# Mutating a helical minibinder against B1L550

The starting design was an 82-residue minibinder that rested its first and third helices against the target, the protein with UniProt accession B1L550. Nothing here was made or assayed, so both structures and binding effects are predictions.

Target sequence: MRLPEELLERARDIHSEAPSHRIKLDRVGSFGLKVPVEFKGFLLLAEADVWVSLPEGRRGVDLSRQVEAIYELSNPPKDPFSLCREAAISLLEKLNYADSSGVSIRFDAPLQDGESLKYYGVEISSIASDEIINKIRVEILGMTACPCTAELIRAYKSSEIAATHTQRSLGILEVSTKAEHPDPDKLASIIERAMSSPLRTYTKRPDEGGLVIRSLSNARLAEDVVREMIHLFLEEFGHLPEDTHILAAVRSMESVHMHDIYAERSFSLDEIRKEISSH

Starting binder: DPVEEARKYFLEAIKLILEALKLLRKGDVEEAAELYEEALELLEEALEIAIEAGNEELIKWIKLLIELVEKLIEKLEKKLKG

In silico complex, binder last:
């Protein structure tokens, strides 16, 4: 149904009015947009949020221009990093009353897993104002094995039994930087290498046995998984700007408990280097 | 390191684009156009370095940003011509 054109002439432009309460807003946006992205040869369905700042003197955001900023750039599909960065720039161009913009893009990234694929969670964002700040969060499941129970069983009379409880653990790396987004596959690899063993989509018996043996041989506390993630991150990404912020975390779904265990550290590159060098 | 130089030029070009957008908000159209052209020059230099280094991901990112800047310049040139 199309309304008469004459109504456009009589209707107030609500968005351009001053609000009754002159309060600036930090994020006014369109959230949960479906966009296609191309990631490492795969065409993926992603979910995006777009937003701008709104000055105190403007009542509303032109929401159709907001959506246009990302949809114009999403067809044909392109890599999510270019889409994220360029949409943030386009938002400031199209909505010239805003002094900042933001875009976030979420997708499940494929990772080769033997004969099949497995997936890990990726969320990227770009915040544009006088500069651009890029953020990436990677989440991937791995296997952890408890070293305390392993040592107790080793010390027991039948020390020939190699056993401990193992469980799924969610590893998290989040990076905020003025440089370009780190490669999510490298972040996922850091998380998996810090775990006792990677998780597989499926295994055949010989491979499953090997996975379990690997995890028992590499038993780690959740705290030490986080420490190892930080160590490996610094080896791979220590070249990023010194004010780069990182969060490293593990949420372990402990197989012998009714609850999860959580360990986390956040830091800047400058901060962690001073901490390490003091020892 | 050539790849780090290309990344540096890429990031500086983004800063120039954002500065140009800030100038456009103030009505400084001619200055903004100059910054877009400077950003394009940095991106073209970064692209040459990225191609020589064989960094496929950076090449793709630079080419796409060049396309965006060219569209921004075209849009602005239409405004200047009236």
């Amino acid at each position: 149904m199309r309304l008469p054109e004459e109504l456009l002439e009589r209707a107030r432009d609500i968005h351009s009015e001053a609000p009754s309460h002159r309060i600036k807003l930090d994020r006014v946006g369109s959230f949960g947009l479906k966009v296609p992205v191309e990631f490492k040869g795969f065409l993926l369905l992603a979910e995006a949020d777009v937003w701008v700042s709104l000055p105190e003197g403007r009542r509303g955001v032109d929401l159709s221009r907001q959506v246009e900023a990302i949809y114009e750039l999403s067809n044909p599909p392109k890599d999510p990093f270019s889409l994220c960065r360029e949409a943030a720039i386009s938002l400031l161009e199209k909505l010239n009353y805003a002094d900042s913009s933001g875009v976030s893009i979420r997708f499940d990234a494929p990772l080769q897993d033997g004969e099949s694929l497995k997936y890990y969670g990726v969320e990227i964002s770009s915040i544009a104002s006088d500069e651009i700040i890029n953020k990436i969060r990677v989440e991937i499941l791995g296997m952890t094995a408890c070293p305390c129970t392993a040592e107790l069983i080793r010390a027991y009379k039948s020390s020939e039994i190699a056993a401990t409880h193992t469980q799924r653990s969610l590893g998290i790396l989040e990076v905020s930087t003025k440089a370009e987004h780190p490669d999510p596959d490298k972040l996922a690899s850091i998380i998996e290498r810090a775990m006792s063993s990677p998780l597989r989509t499926y295994t055949k018996r010989p491979d499953e046995g090997g996975l379990v043996i690997r995890s028992l041989s590499n038993a780690r506390l959740a705290e030490d998984v986080v420490r190892e993630m930080i160590h490996l991150f610094l080896e791979e990404f220590g070249h990023l700007p010194e004010d780069t912020h990182i969060l490293a975390a593990v949420r372990s779904m402990e197989s012998v408990h009714m609850h999860d265990i959580y360990a986390e550290r956040s830091f800047s590159l400058d901060e962690i280097r001073k901490e390490i060098s003091s020892h | 390191d050539p790849v780090e130089e290309a990344r540096k030029y890429f990031l500086e070009a983004i800063k120039l684009i954002l500065e140009a957008l800030k100038l456009l908000r103030k009505g400084d159209v001619e200055e903004a156009a100059e910054l877009y052209e400077e950003a394009l020059e940095l991106l073209e230099e970064a692209l040459e370095i990225a191609i020589e280094a064989g960094n496929e991901e950076l090449i793709k990112w630079i080419k796409l940003l060049i396309e965006l800047v060219e569209k921004l310049i075209e849009k602005l040139e239409k405004k200047l011509k009236g």

On binder helix 1, F10, I14, L18 and L21 covered target R85, I132, E131 and E93, while R7 and K22 formed salt bridges to target E180 and D130. On helix 3, W61 hydrogen-bonded to target D79 and leaned against F81 and E180. Binder L64, L68 and L72 continued the interface across target K78, E86, I89 and E93.

## Variant 1: K22R, W61R and L64R

When these mutations were introduced, predicted binding loosened. Binder R22 kept the salt bridge to target D130, R61 traded tryptophan's contacts for a bridge to target E180, and R64 added one to target D79. Binder L65 lost its backbone hydrogen bond to target E86. Extra charge pairs were evidently not enough, though no single mutation could be blamed.

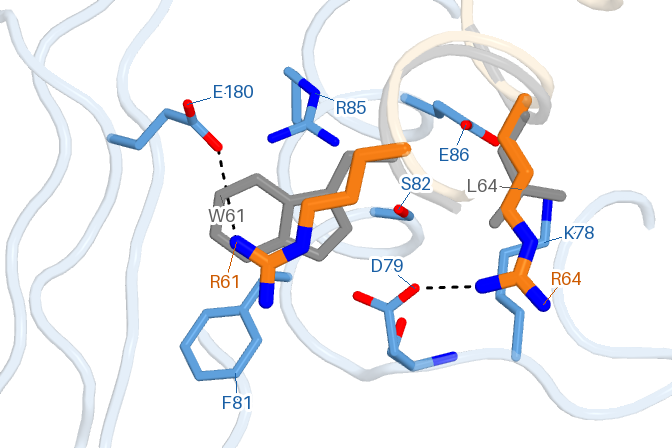
W61R and L64R near target K78, D79 and E180, with old side chains gray, new ones orange and target residues blue. These views use one predicted model apiece and draw its polar contacts as dashes; the discussion ignores those that don't recur across predictions.

## Variant 2: W61I and L68Y

This pair gave a far looser predicted binder than the starting design. It removed a large ring from helix 3 and added one further along. The binder could no longer be placed reliably, leaving no new contacts to interpret.

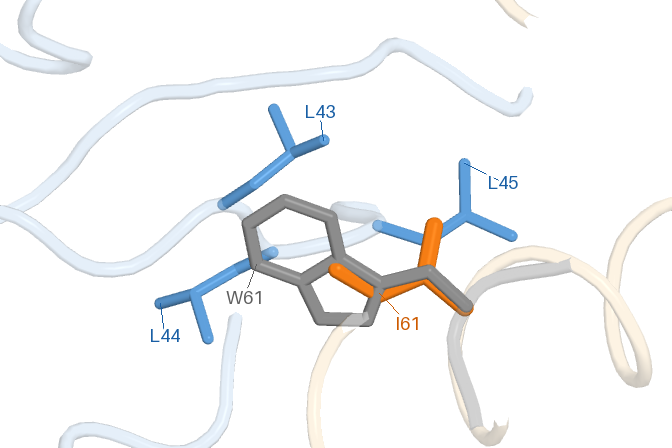
W61I near target L43, L44 and L45, with the old binder laid onto the new pose.

## Variant 3: L11E and W61I

Modelled binding under L11E and W61I was preserved. Binder L11 had only grazed the target, and E11 put a negative charge near target E180. Binder I61 lost tryptophan's hydrogen bond and packing, while L21 gained contact with target L92. These mostly unfavorable changes did not explain the steady result.

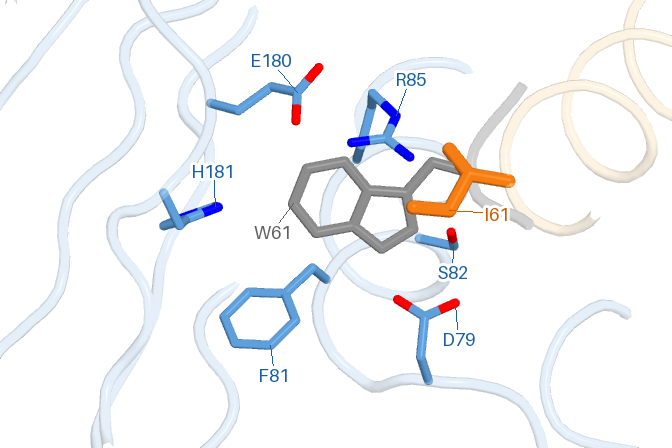
W61I beside target D79, F81, S82 and R85.

## Variant 4: W61I

Alone, W61I seemed to hurt predicted binding badly, and no dependable pose emerged. Isoleucine lacks tryptophan's reach and hydrogen-bond donor, which may have left the interface fragile. Why it was tolerated alongside L11E remained unclear.

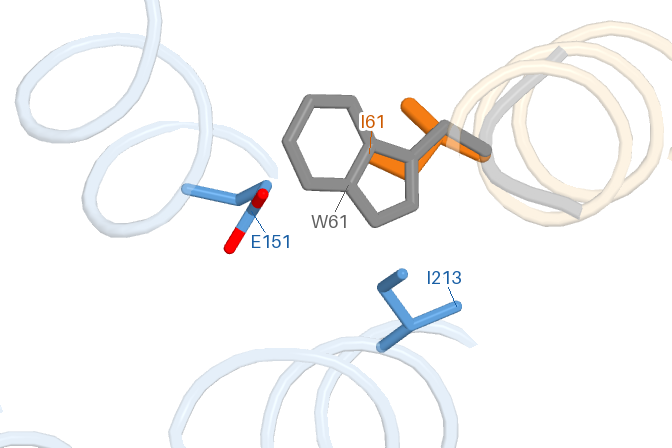
W61I near target E151 and I213, with the old binder overlaid on the new pose.

## Variant 5: L68V

With L68V introduced, computed binding held steady. The shorter valine still met target E86 and I89, but the pose shifted. Binder R7 gained hydrogen bonds to target H239, perhaps offsetting lost contacts with target R85 and D79. The starting design remained the current lead.

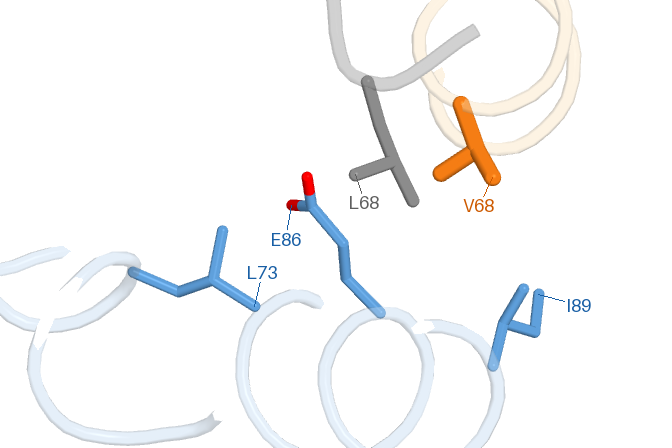
L68V among target L73, E86 and I89.

## Variant 6: E4R and W61R

These mutations produced a slightly tighter predicted binder, which became the current lead. Binder position 4 had no stable target contact before or after. R61 still lay against target F81 and formed salt bridges with D79 and E180. A long, positive side chain plausibly suited this acidic patch, although neither mutation was tried alone.

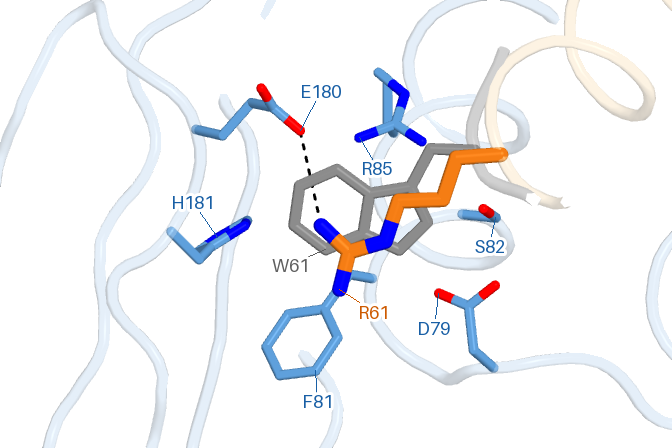
W61R beside target D79, F81 and E180.

## Variant 7: R4E, I14F and R61I

Predicted binding under these mutations was severely impaired, and the binder's placement became uncertain. Isoleucine could not keep R61's salt bridges, and phenylalanine may have crowded I14's spot by target R85 and I132. Their effects could not be separated from each other or from R4E.

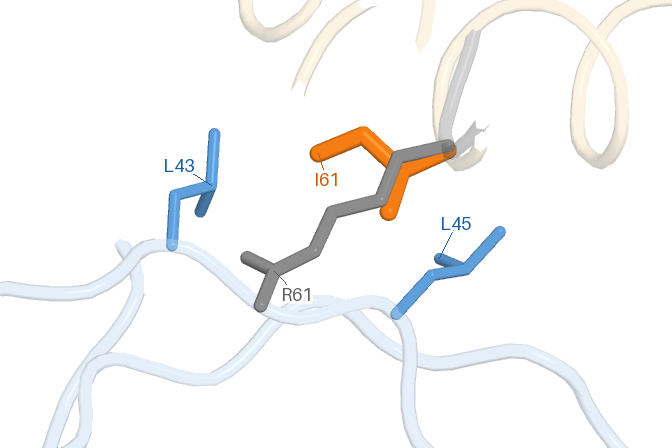
R61I near target L43 and L45, with the old binder superimposed on the new pose.

## Variant 8: R4E and R61Y

Together, R4E and R61Y seemed not to matter for predicted binding. Binder position 4 stayed unengaged, while Y61 gave up the salt bridges but rested against target D79 and F81. Binder R25 and K60 also gained contacts. A positive charge at 61 therefore looked optional, though the current lead kept both arginines.

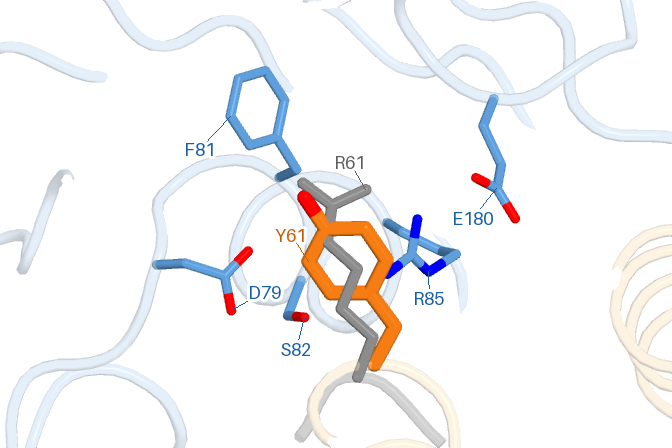
R61Y beside target D79, F81 and E180.

## Variant 9: L11M

Introducing L11M tightened modelled binding slightly, and it was carried forward. Leucine had touched target A179, whereas methionine reached E180 too, probably because its unbranched, flexible chain could follow that loop. Elsewhere, binder L18 gained contact with target A128, and binder I14 lost contact with target R85.

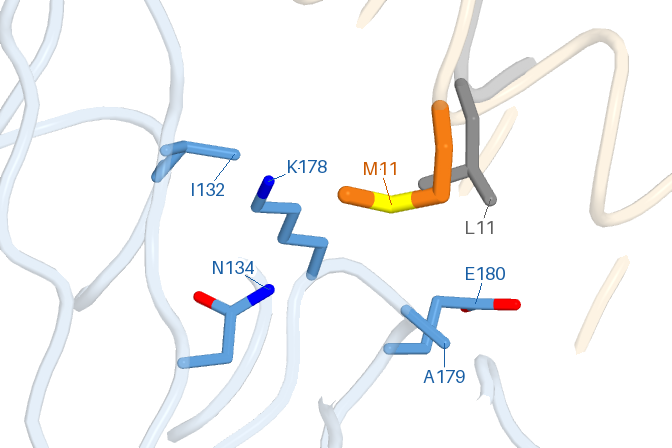
L11M against target K178, A179 and E180.

## Variant 10: F10Y and L42K

The binder carrying F10Y and L42K was predicted to be about as tight as the current lead, and was not kept. Y10 retained the ring's contacts with target R85 and E180 and added a hydrogen bond to R85. Binder R61 lost contact with target F81, possibly cancelling the gain. Position 42, on binder helix 2, had no lasting target contact either way.

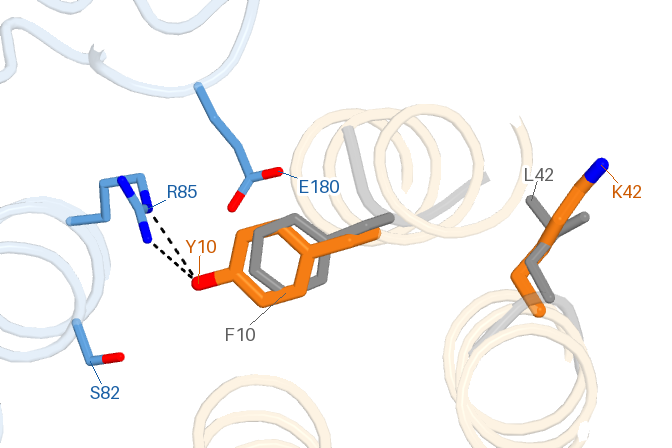
F10Y and L42K, with target S82, R85 and E180.

## Variant 11: L35E

Computed binding under L35E was preserved, and the current lead stood. Neither side chain at this helix 2 position engaged the target consistently, which probably explained the indifference. Binder L65 lost its backbone hydrogen bond to target E86 at no evident cost.

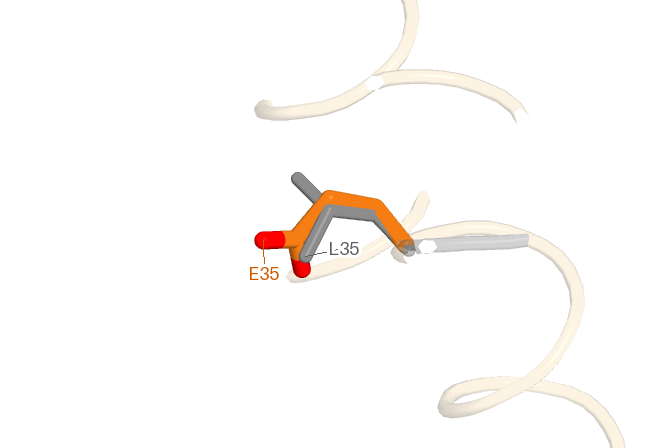
L35E, with no target residue close enough to draw.

## Variant 12: I51K

I51K seemed to make no difference to predicted binding and was not retained. It also put a charge on helix 2, where neither isoleucine nor lysine held a target contact. Binder K75 stopped packing against target E93, apparently harmlessly.

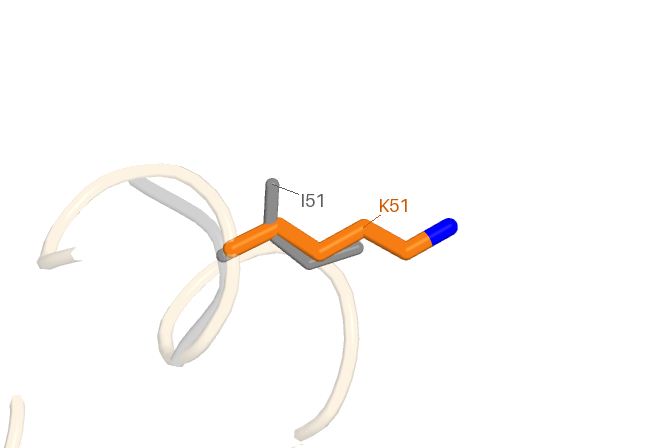
I51K, with no target residue near enough to show.

## Variant 13: R7W, F10Y and L42K

With these mutations introduced, predicted binding tightened, and all three entered the current lead. Binder W7 replaced a salt bridge to target E180 with packing against both R85 and E180. Y10 again hydrogen-bonded to target R85, and K42 stayed uninvolved. Binder R4 gained a hydrogen bond to target H239, while R61 lost its bridge to target E180.

Because F10Y and L42K had been neutral on the same lead, R7W made the difference, at least in their company. Its broad ring probably benefited from covering the aliphatic parts of those charged target side chains.

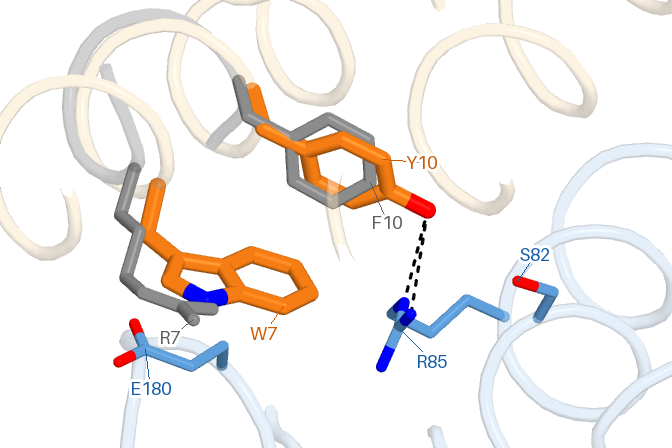
R7W and F10Y beside target S82, R85 and E180.

## Variant 14: L18S and K22Y

This pair yielded a looser predicted binder than the current lead. Binder L18 had spanned target A128, D130, E131 and I132, but the small, polar serine lost the nonpolar A128 and I132. Y22 forfeited the salt bridge to target D130 without finding another partner. Either loss could have contributed.

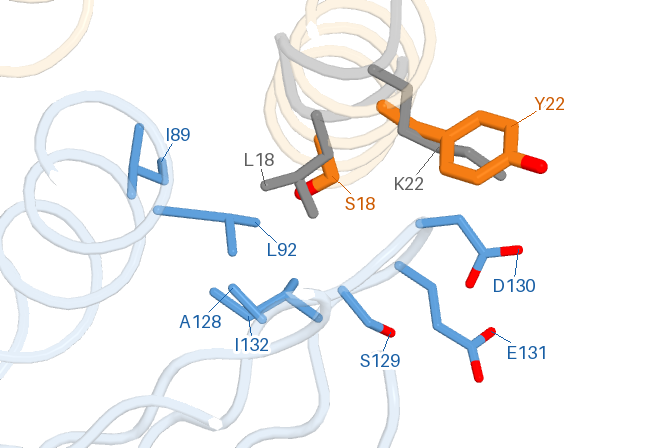
L18S and K22Y near target A128, D130, E131 and I132.

## The final design and what the target wants

Variant 13 was the best overall, carrying E4R, R7W, F10Y, L11M, L42K and W61R. Its predicted binding was far better than the starting design's, and its interface was modelled confidently.

Final binder: DPVREAWKYYMEAIKLILEALKLLRKGDVEEAAELYEEALEKLEEALEIAIEAGNEELIKRIKLLIELVEKLIEKLEKKLKG

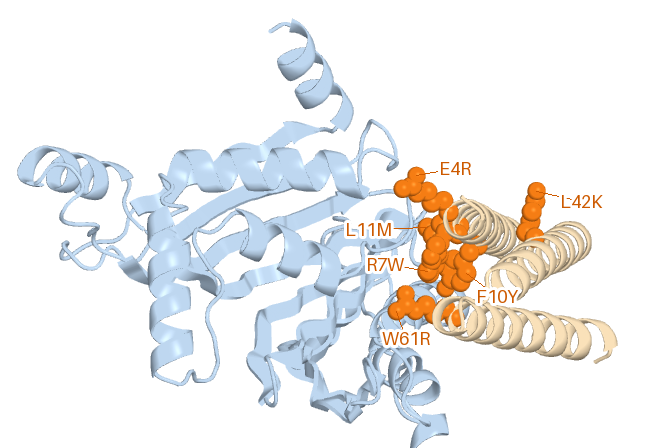
The final complex, with the target pale blue, the binder pale orange and side chains that differ from the start as orange spheres.

On binder helix 1, the predictions favored tryptophan at 7 and an aromatic ring at 10 around target R85, with a slight preference for methionine at 11. The best design retained hydrophobic I14, L18 and L21 over target I89, I132, A128 and L92, with positive K22 and R25 facing target D130 and D99.

On helix 3, they favored arginine, tyrosine or tryptophan at 61, each able to reach target D79. Leucine or valine served at 68, flanked by the retained L64, L72 and K75. The charges tried on helix 2 showed no benefit of their own.

The predictions argued against isoleucine at 61, which fared very badly except alongside L11E, and against combining L18S with K22Y. Simply adding salt bridges, as in the K22R, W61R and L64R combination, was no guarantee of tighter predicted binding.